Designing a minibinder against YmgB/AriR

The target was the biofilm development protein YmgB/AriR from Enterobacterales.

Target sequence: MNQTHSVPEIYNPEVPYAVKCEIVTQLCRALASHKNISPEDLRKYLLDKTHVDFENLEGNPVGMLLLYEYLYSQRPTACASAKENLH

Starting binder sequence: SAEKLRQSDAFLVSKLENSHELEDLFHVRGLINFFIQYIRRELRRTSDKRYRRALKRYLRRALRLRIRVNIKIRKAAQ

Predicted complex (target, then binder):
Amino acid sequence: MNQTHSVPEIYNPEVPYAVKCEIVTQLCRALASHKNISPEDLRKYLLDKTHVDFENLEGNPVGMLLLYEYLYSQRPTACASAKENLH
Amino acid sequence: SAEKLRQSDAFLVSKLENSHELEDLFHVRGLINFFIQYIRRELRRTSDKRYRRALKRYLRRALRLRIRVNIKIRKAAQ
Repeated sequence: MNQTHSVPEIYNPEVPYAVKCEIVTQLCRALASHKNISPEDLRKYLLDKTHVDFENLEGNPVGMLLLYEYLYSQRPTACASAKENLH
Repeated sequence: SAEKLRQSDAFLVSKLENSHELEDLFHVRGLINFFIQYIRRELRRTSDKRYRRALKRYLRRALRLRIRVNIKIRKAAQ
């Protein structure tokens, strides 16, 4: 896996569900890289933040939704919608 | 499982109710489409009649949620 999929691909209805799960997984790994979190620590980190174990993401639709919601909250433009950035 | 379908539906209903800005509504529409794709994939993978009945019920609910989010998007875009 040499390249992460873009966020617009996640919203594309023509992209199969399994591919979207892989995109979410890759976005999690990108987040970990930016936070200097090891692969082992990433699983624990996301369990703590979202209560989702992403080892079984394809079989866990509610986990998929919760995890992507967390990723959405962590995107660079999400800072404008954070409580601290509300007027 | 059927419990995961219920939990997904409950999450989406709450998220739609609490989303008002266009960016957030587009995101919620994306979440609804994830759920629809999951359900359709499950319908292709199972022959269990009881589970298929639950899948069809939650598919109808998700399609109604998609109609609702599109209405909210149009109103927010005015």

The structures and binding outcomes described here were all predicted, with no experimental measurements behind them.

1. The first variant carried H27->Q + Q37->S, both in binder helix 2. H27 had hydrogen-bonded to target Y11 and E69 and rested against Y68 and Y72. Q37 had touched target Y17 and hydrogen-bonded to K20 and the backbone of P13 and V15. Predicted affinity was far lower than for the parent sequence, here the starting design. No reliable complex emerged, perhaps because glutamine lacked the ring, serine lacked the reach, or both.

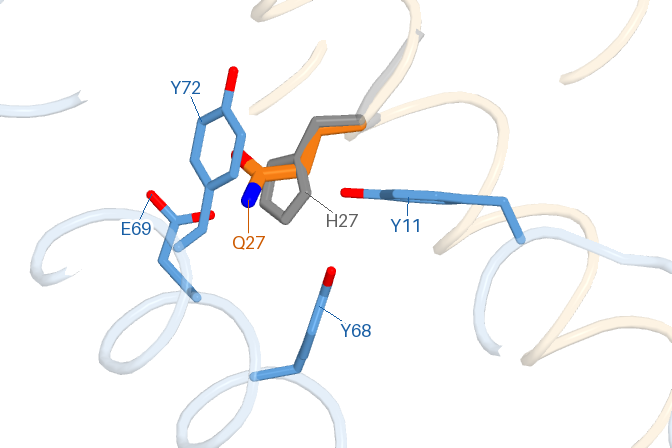
H27->Q overlaid on the parent's pose near target Y11, Y68, E69 and Y72, with the old side chain gray, the new one orange and target residues blue. Here and below, any dashes link polar atoms that lie close in one sampled model; a bond that most other predictions lack is treated as absent in the text.

2. Next came S8->V + E23->Q. In binder helix 1, S8 had hydrogen-bonded to the backbone of target V62. In helix 2, E23 had formed a salt bridge with target R75 and met Y72 through packing and a backbone hydrogen bond. The pair was predicted to weaken binding greatly, and the binder could not be placed with confidence. Losing either the serine hydroxyl or the glutamate charge may have been responsible.

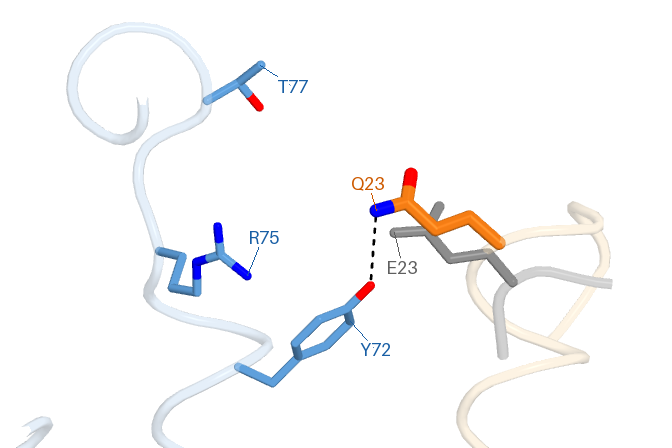
E23->Q beside target Y72, R75 and T77.

3. K4->L + F34->Y altered binder helices 1 and 2. K4 had hydrogen-bonded to the backbone of target G59 and lain along N60 and P61, while F34 had sat among target K20, M64, L65 and Y68. Predicted affinity was much lower, with no dependable bound structure. Leucine could not donate lysine's hydrogen bond, and tyrosine may have pushed a hydroxyl into a largely nonpolar patch.

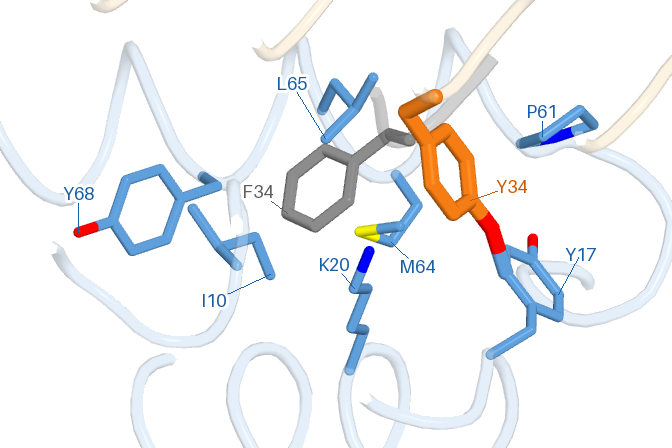
F34->Y among target K20, M64, L65 and Y68.

4. In F11->Y + L31->M, two hydrophobic binder residues changed. F11, in helix 1, had covered target L65, L66 and E69, and L31, in helix 2, had contacted target L65 and Y68. These mutations were predicted to weaken binding. The new tyrosine touched target V62 and L66, and the methionine touched target Y11 and L65. Binder F34 gained target P61, but binder K4, Q7 and L12 lost their contacts with target P61, V62 and L65, respectively, suggesting that helix 1 sat less snugly.

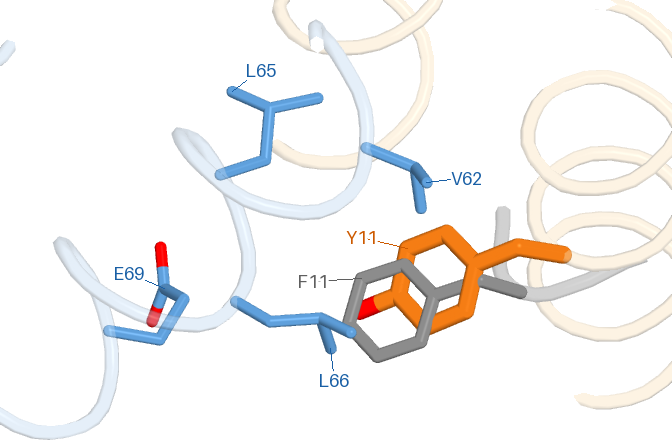
Binder F11->Y with target V62, L65, L66 and E69.

5. L31->Y + Y38->F lay within binder helix 2, where L31 had met target L65 and Y68, and Y38 had leaned on target Y17 and P61. The variant had far lower predicted affinity, and its position on the target was uncertain. A rigid ring may have been too bulky at position 31, although the loss of the Y38 hydroxyl could also have mattered.

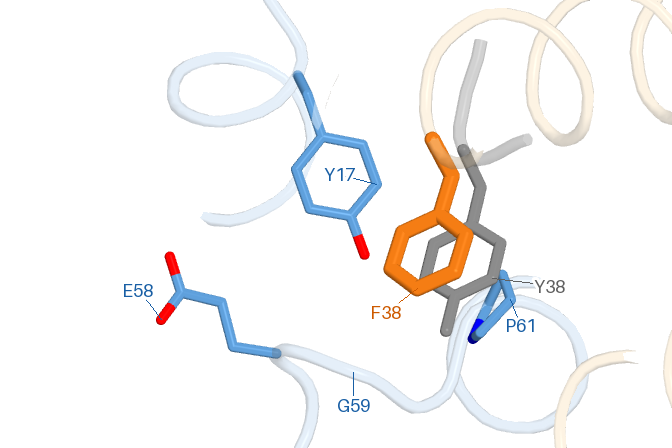
Y38->F near target Y17, E58, G59 and P61.

6. This variant combined Q7->T + L31->F. Q7, in binder helix 1, had touched target V62, and L31 had lain against target L65 and Y68. Binding was predicted to weaken sharply, leaving no trustworthy contacts to inspect. A second poor result with a ring at position 31 was consistent with crowding, but threonine, which is shorter than glutamine and less suited to helices, offered another explanation.

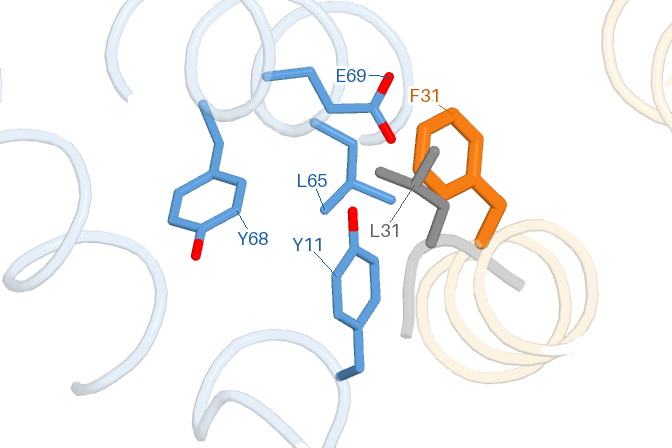
L31->F beside target Y11, L65, Y68 and E69.

7. F34->I + R57->Y was also made on the starting design. Binder F34 had contacted target K20, M64, L65 and Y68, whereas R57, in helix 3, had no lasting contact with the target. Predicted affinity was higher, and this variant became the parent sequence. I34 touched only target M64 and L65, Y57 stayed out of the interface, and binder R41 gained a hydrogen bond to the backbone of target E58. The smaller hydrophobic side chain may have let helix 2 settle better, though neither mutation was tested alone.

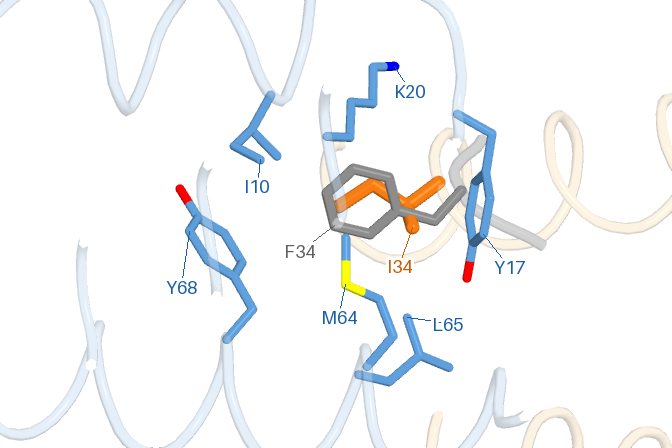
F34->I among target I10, K20, M64, L65 and Y68.

8. The new parent sequence received K4->Q + I34->F. Binder K4 had rested on target N60 and P61, and I34 on target M64 and L65. The combination was predicted to weaken binding severely, and no convincing arrangement of the two chains was found. Restoring the ring may have undone a closer fit, but the starting design had accommodated F34, so the loss of lysine could have contributed as well.

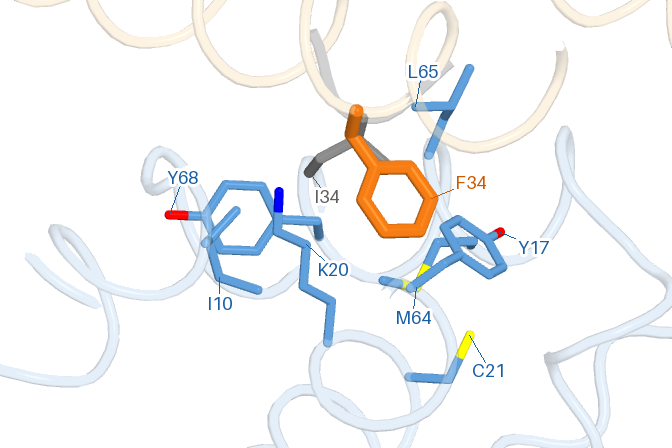
I34->F overlaid on the parent's pose, with target K20, M64, L65 and Y68.

9. F26->Y + I34->Y put two tyrosines into binder helix 2. F26 had made no consistent target contact, while I34 had touched target M64 and L65. Predicted affinity was far lower than the parent's, and the binding geometry was unresolved. Because only position 34 had been in the interface, a large, polar-tipped ring beside those nonpolar residues seemed the likelier cause.

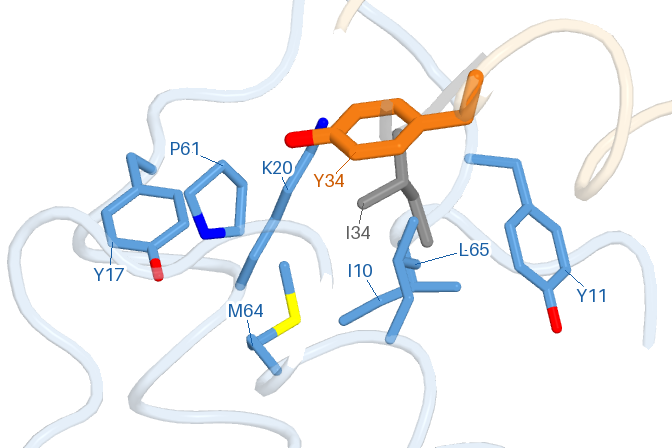
I34->Y near target I10, K20, M64 and L65.

10. E23->Y + D24->L replaced neighboring acidic residues in binder helix 2. Both had hydrogen-bonded to target Y72, E23 through its backbone. The result was a much lower predicted affinity, without a credible model of the complex. This part of the target, which included the positively charged R75, probably suited acidic partners better than hydrophobic ones.

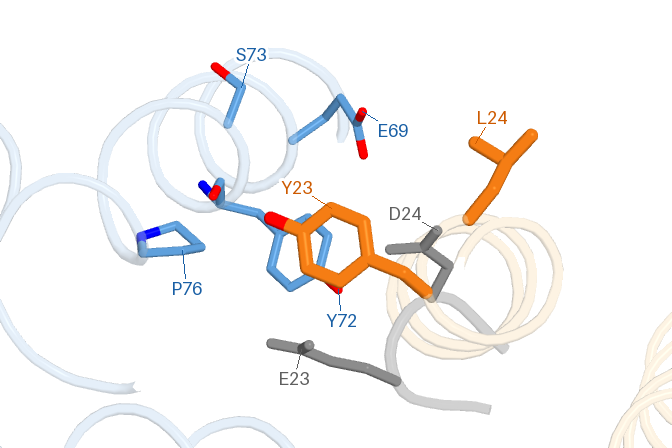
E23->Y + D24->L overlaid on the parent's pose, near target E69, Y72, S73 and P76.

11. Q7->Y + G30->V enlarged one residue in each of binder helices 1 and 2. Q7 had contacted target V62, and G30 had only grazed target Y11. Together they were predicted to weaken binding greatly. New contacts could not be assigned reliably. Glycine may have left room for the target to approach, or tyrosine may have been too large beside target V62.

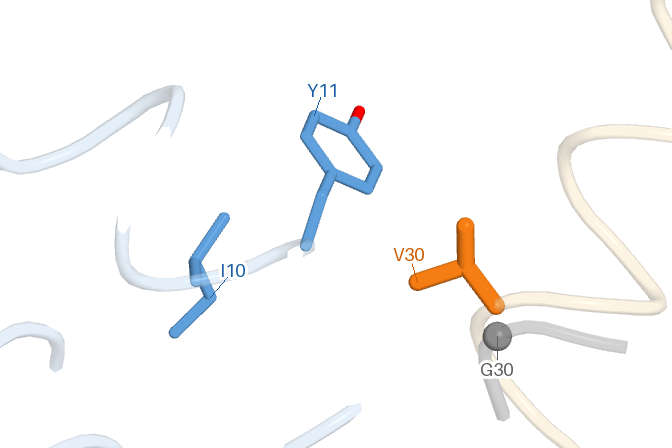
G30->V next to target I10 and Y11.

12. H27->M + I34->W changed two residues of binder helix 2. H27 had nestled against target Y68, E69 and Y72 and hydrogen-bonded to E69, and I34 had met target M64 and L65. Predicted affinity came out far lower, with no well-defined docking. Methionine could not reproduce the histidine's hydrogen bond, and tryptophan may have overfilled the space at position 34.

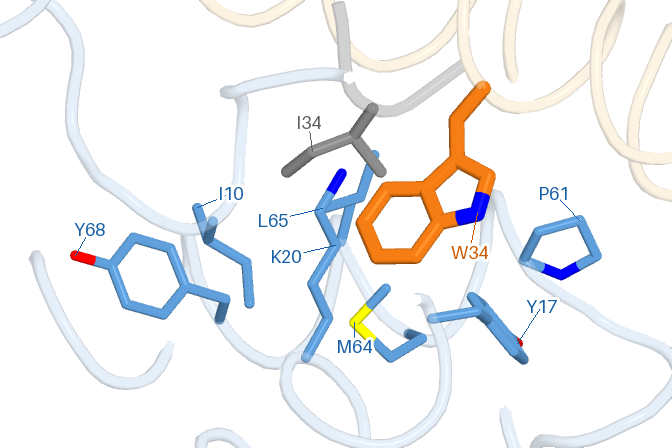
I34->W among target Y17, K20, M64, L65 and Y68.

13. H20->E + K49->P involved a binder loop and helix 3, respectively. Neither old residue had kept up a contact with the target. The pair was predicted to strengthen binding, and it joined I34 and Y57 in the parent sequence. Neither new residue engaged the target steadily, so direct contacts did not explain the gain. An effect on the binder's overall charge or backbone shape was possible.

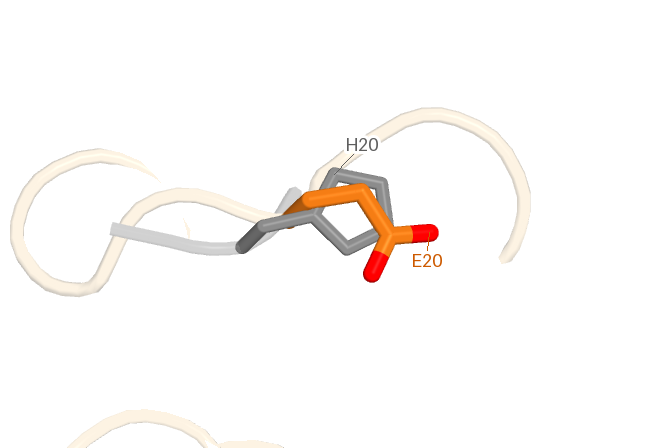
H20->E in the binder, with no target residue near enough to draw.

14. F11->Y + L31->M was then made on the updated parent sequence. Binder F11 had lain over target L65, L66 and E69, and L31 over target L65 and Y68. Predicted affinity was lower, as in variant 4. This time both new residues kept the same partners. Binder K4 gained a hydrogen bond to the backbone of target G59 but left N60, binder I34 reached target I10, and binder K15 stopped packing against target E69. Even conservative mutations here seemed to disturb the surrounding fit.

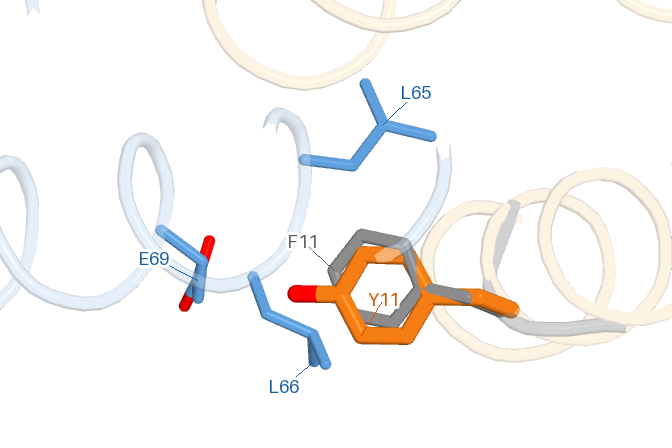
Binder F11->Y against target L65, L66 and E69.

15. E23->V + D24->V placed two valines in binder helix 2. Besides hydrogen-bonding to target Y72, E23 and D24 had formed salt bridges with target R75 and K83, respectively. Binding was predicted to be much weaker, and the binder had no clear placement. Valine could form neither salt bridge, and adjacent beta-branched residues may also have destabilized the helix.

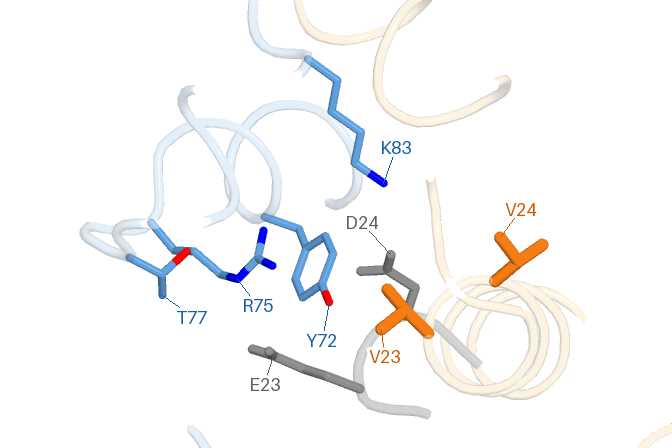
E23->V + D24->V overlaid on the parent's pose, with target Y72, R75, T77 and K83.

16. K4->Q + Y38->W changed binder helices 1 and 2. K4 had stretched along target N60, P61 and V62, and Y38 had contacted target Y17 and P61. Predicted affinity was lower, so the parent sequence was retained. Q4 touched target P61 and hydrogen-bonded to the G59 backbone, while W38 kept the tyrosine's partners and bonded to the backbone of target E58. Binder I34 gained target I10, but binder R41 lost its own bond to the E58 backbone. The new interactions apparently did not make up for those lost.

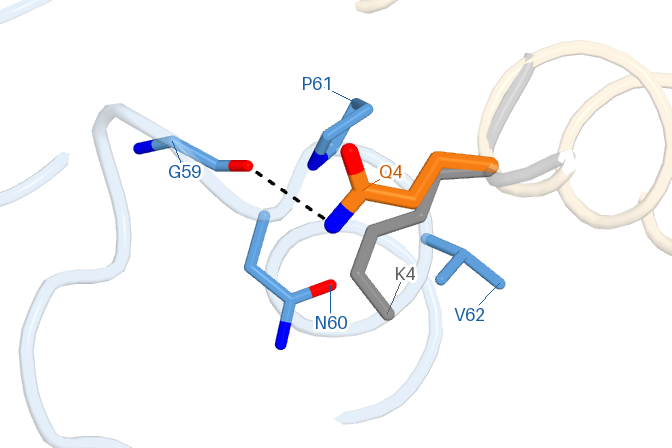
K4->Q beside target G59, N60, P61 and V62.

The best design overall was variant 13, which carried F34->I + R57->Y + H20->E + K49->P. Its predicted affinity was far higher than that of the starting design, and its interface was modelled with confidence.

Final binder sequence: SAEKLRQSDAFLVSKLENSEELEDLFHVRGLINIFIQYIRRELRRTSDPRYRRALKYYLRRALRLRIRVNIKIRKAAQ

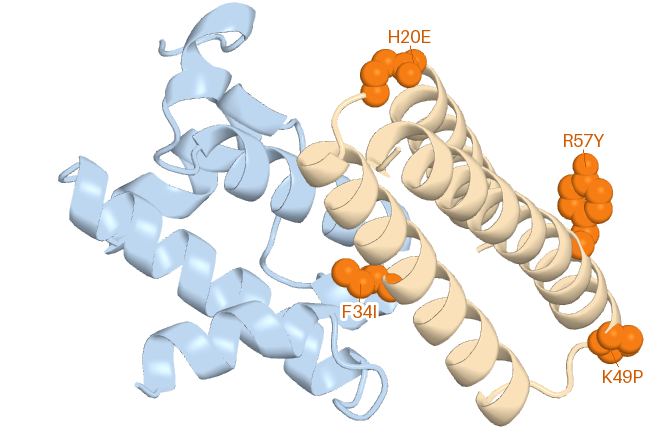
The final complex, with the target pale blue, the binder pale orange and side chains that differ from the start shown as orange spheres.

Against this target, the predictions favored a closely fitted hydrophobic center around target L65, supplied by binder F11, L12, L31 and I34. The best design had phenylalanine at position 11 and medium-sized aliphatic side chains at 31 and 34. Nearby, the long lysine at binder position 4, together with Q7 and the small hydroxyl-bearing S8, covered the target from N60 to V62, while the ring of binder Y38 met target Y17 and P61.

Around that center, the predictions favored keeping matched polar partners. The acidic binder residues E23 and D24 faced target R75 and K83, and the basic binder residues K15 and R41 faced target E69 and E58. Binder H27 hydrogen-bonded to target Y11 and E69, and binder Q37 to target K20 and the V15 backbone.

The predictions disfavored variants that introduced aromatic rings at binder positions 31 or 34, made the acidic pair hydrophobic, enlarged Q7 and G30 together, paired tyrosine at 11 with methionine at 31, or replaced K4 or H27. Since every variant changed two residues, these preferences applied most securely to the combinations tested. Overall, predicted binding was best with a compact hydrophobic center and its surrounding hydrogen bonds and salt bridges intact.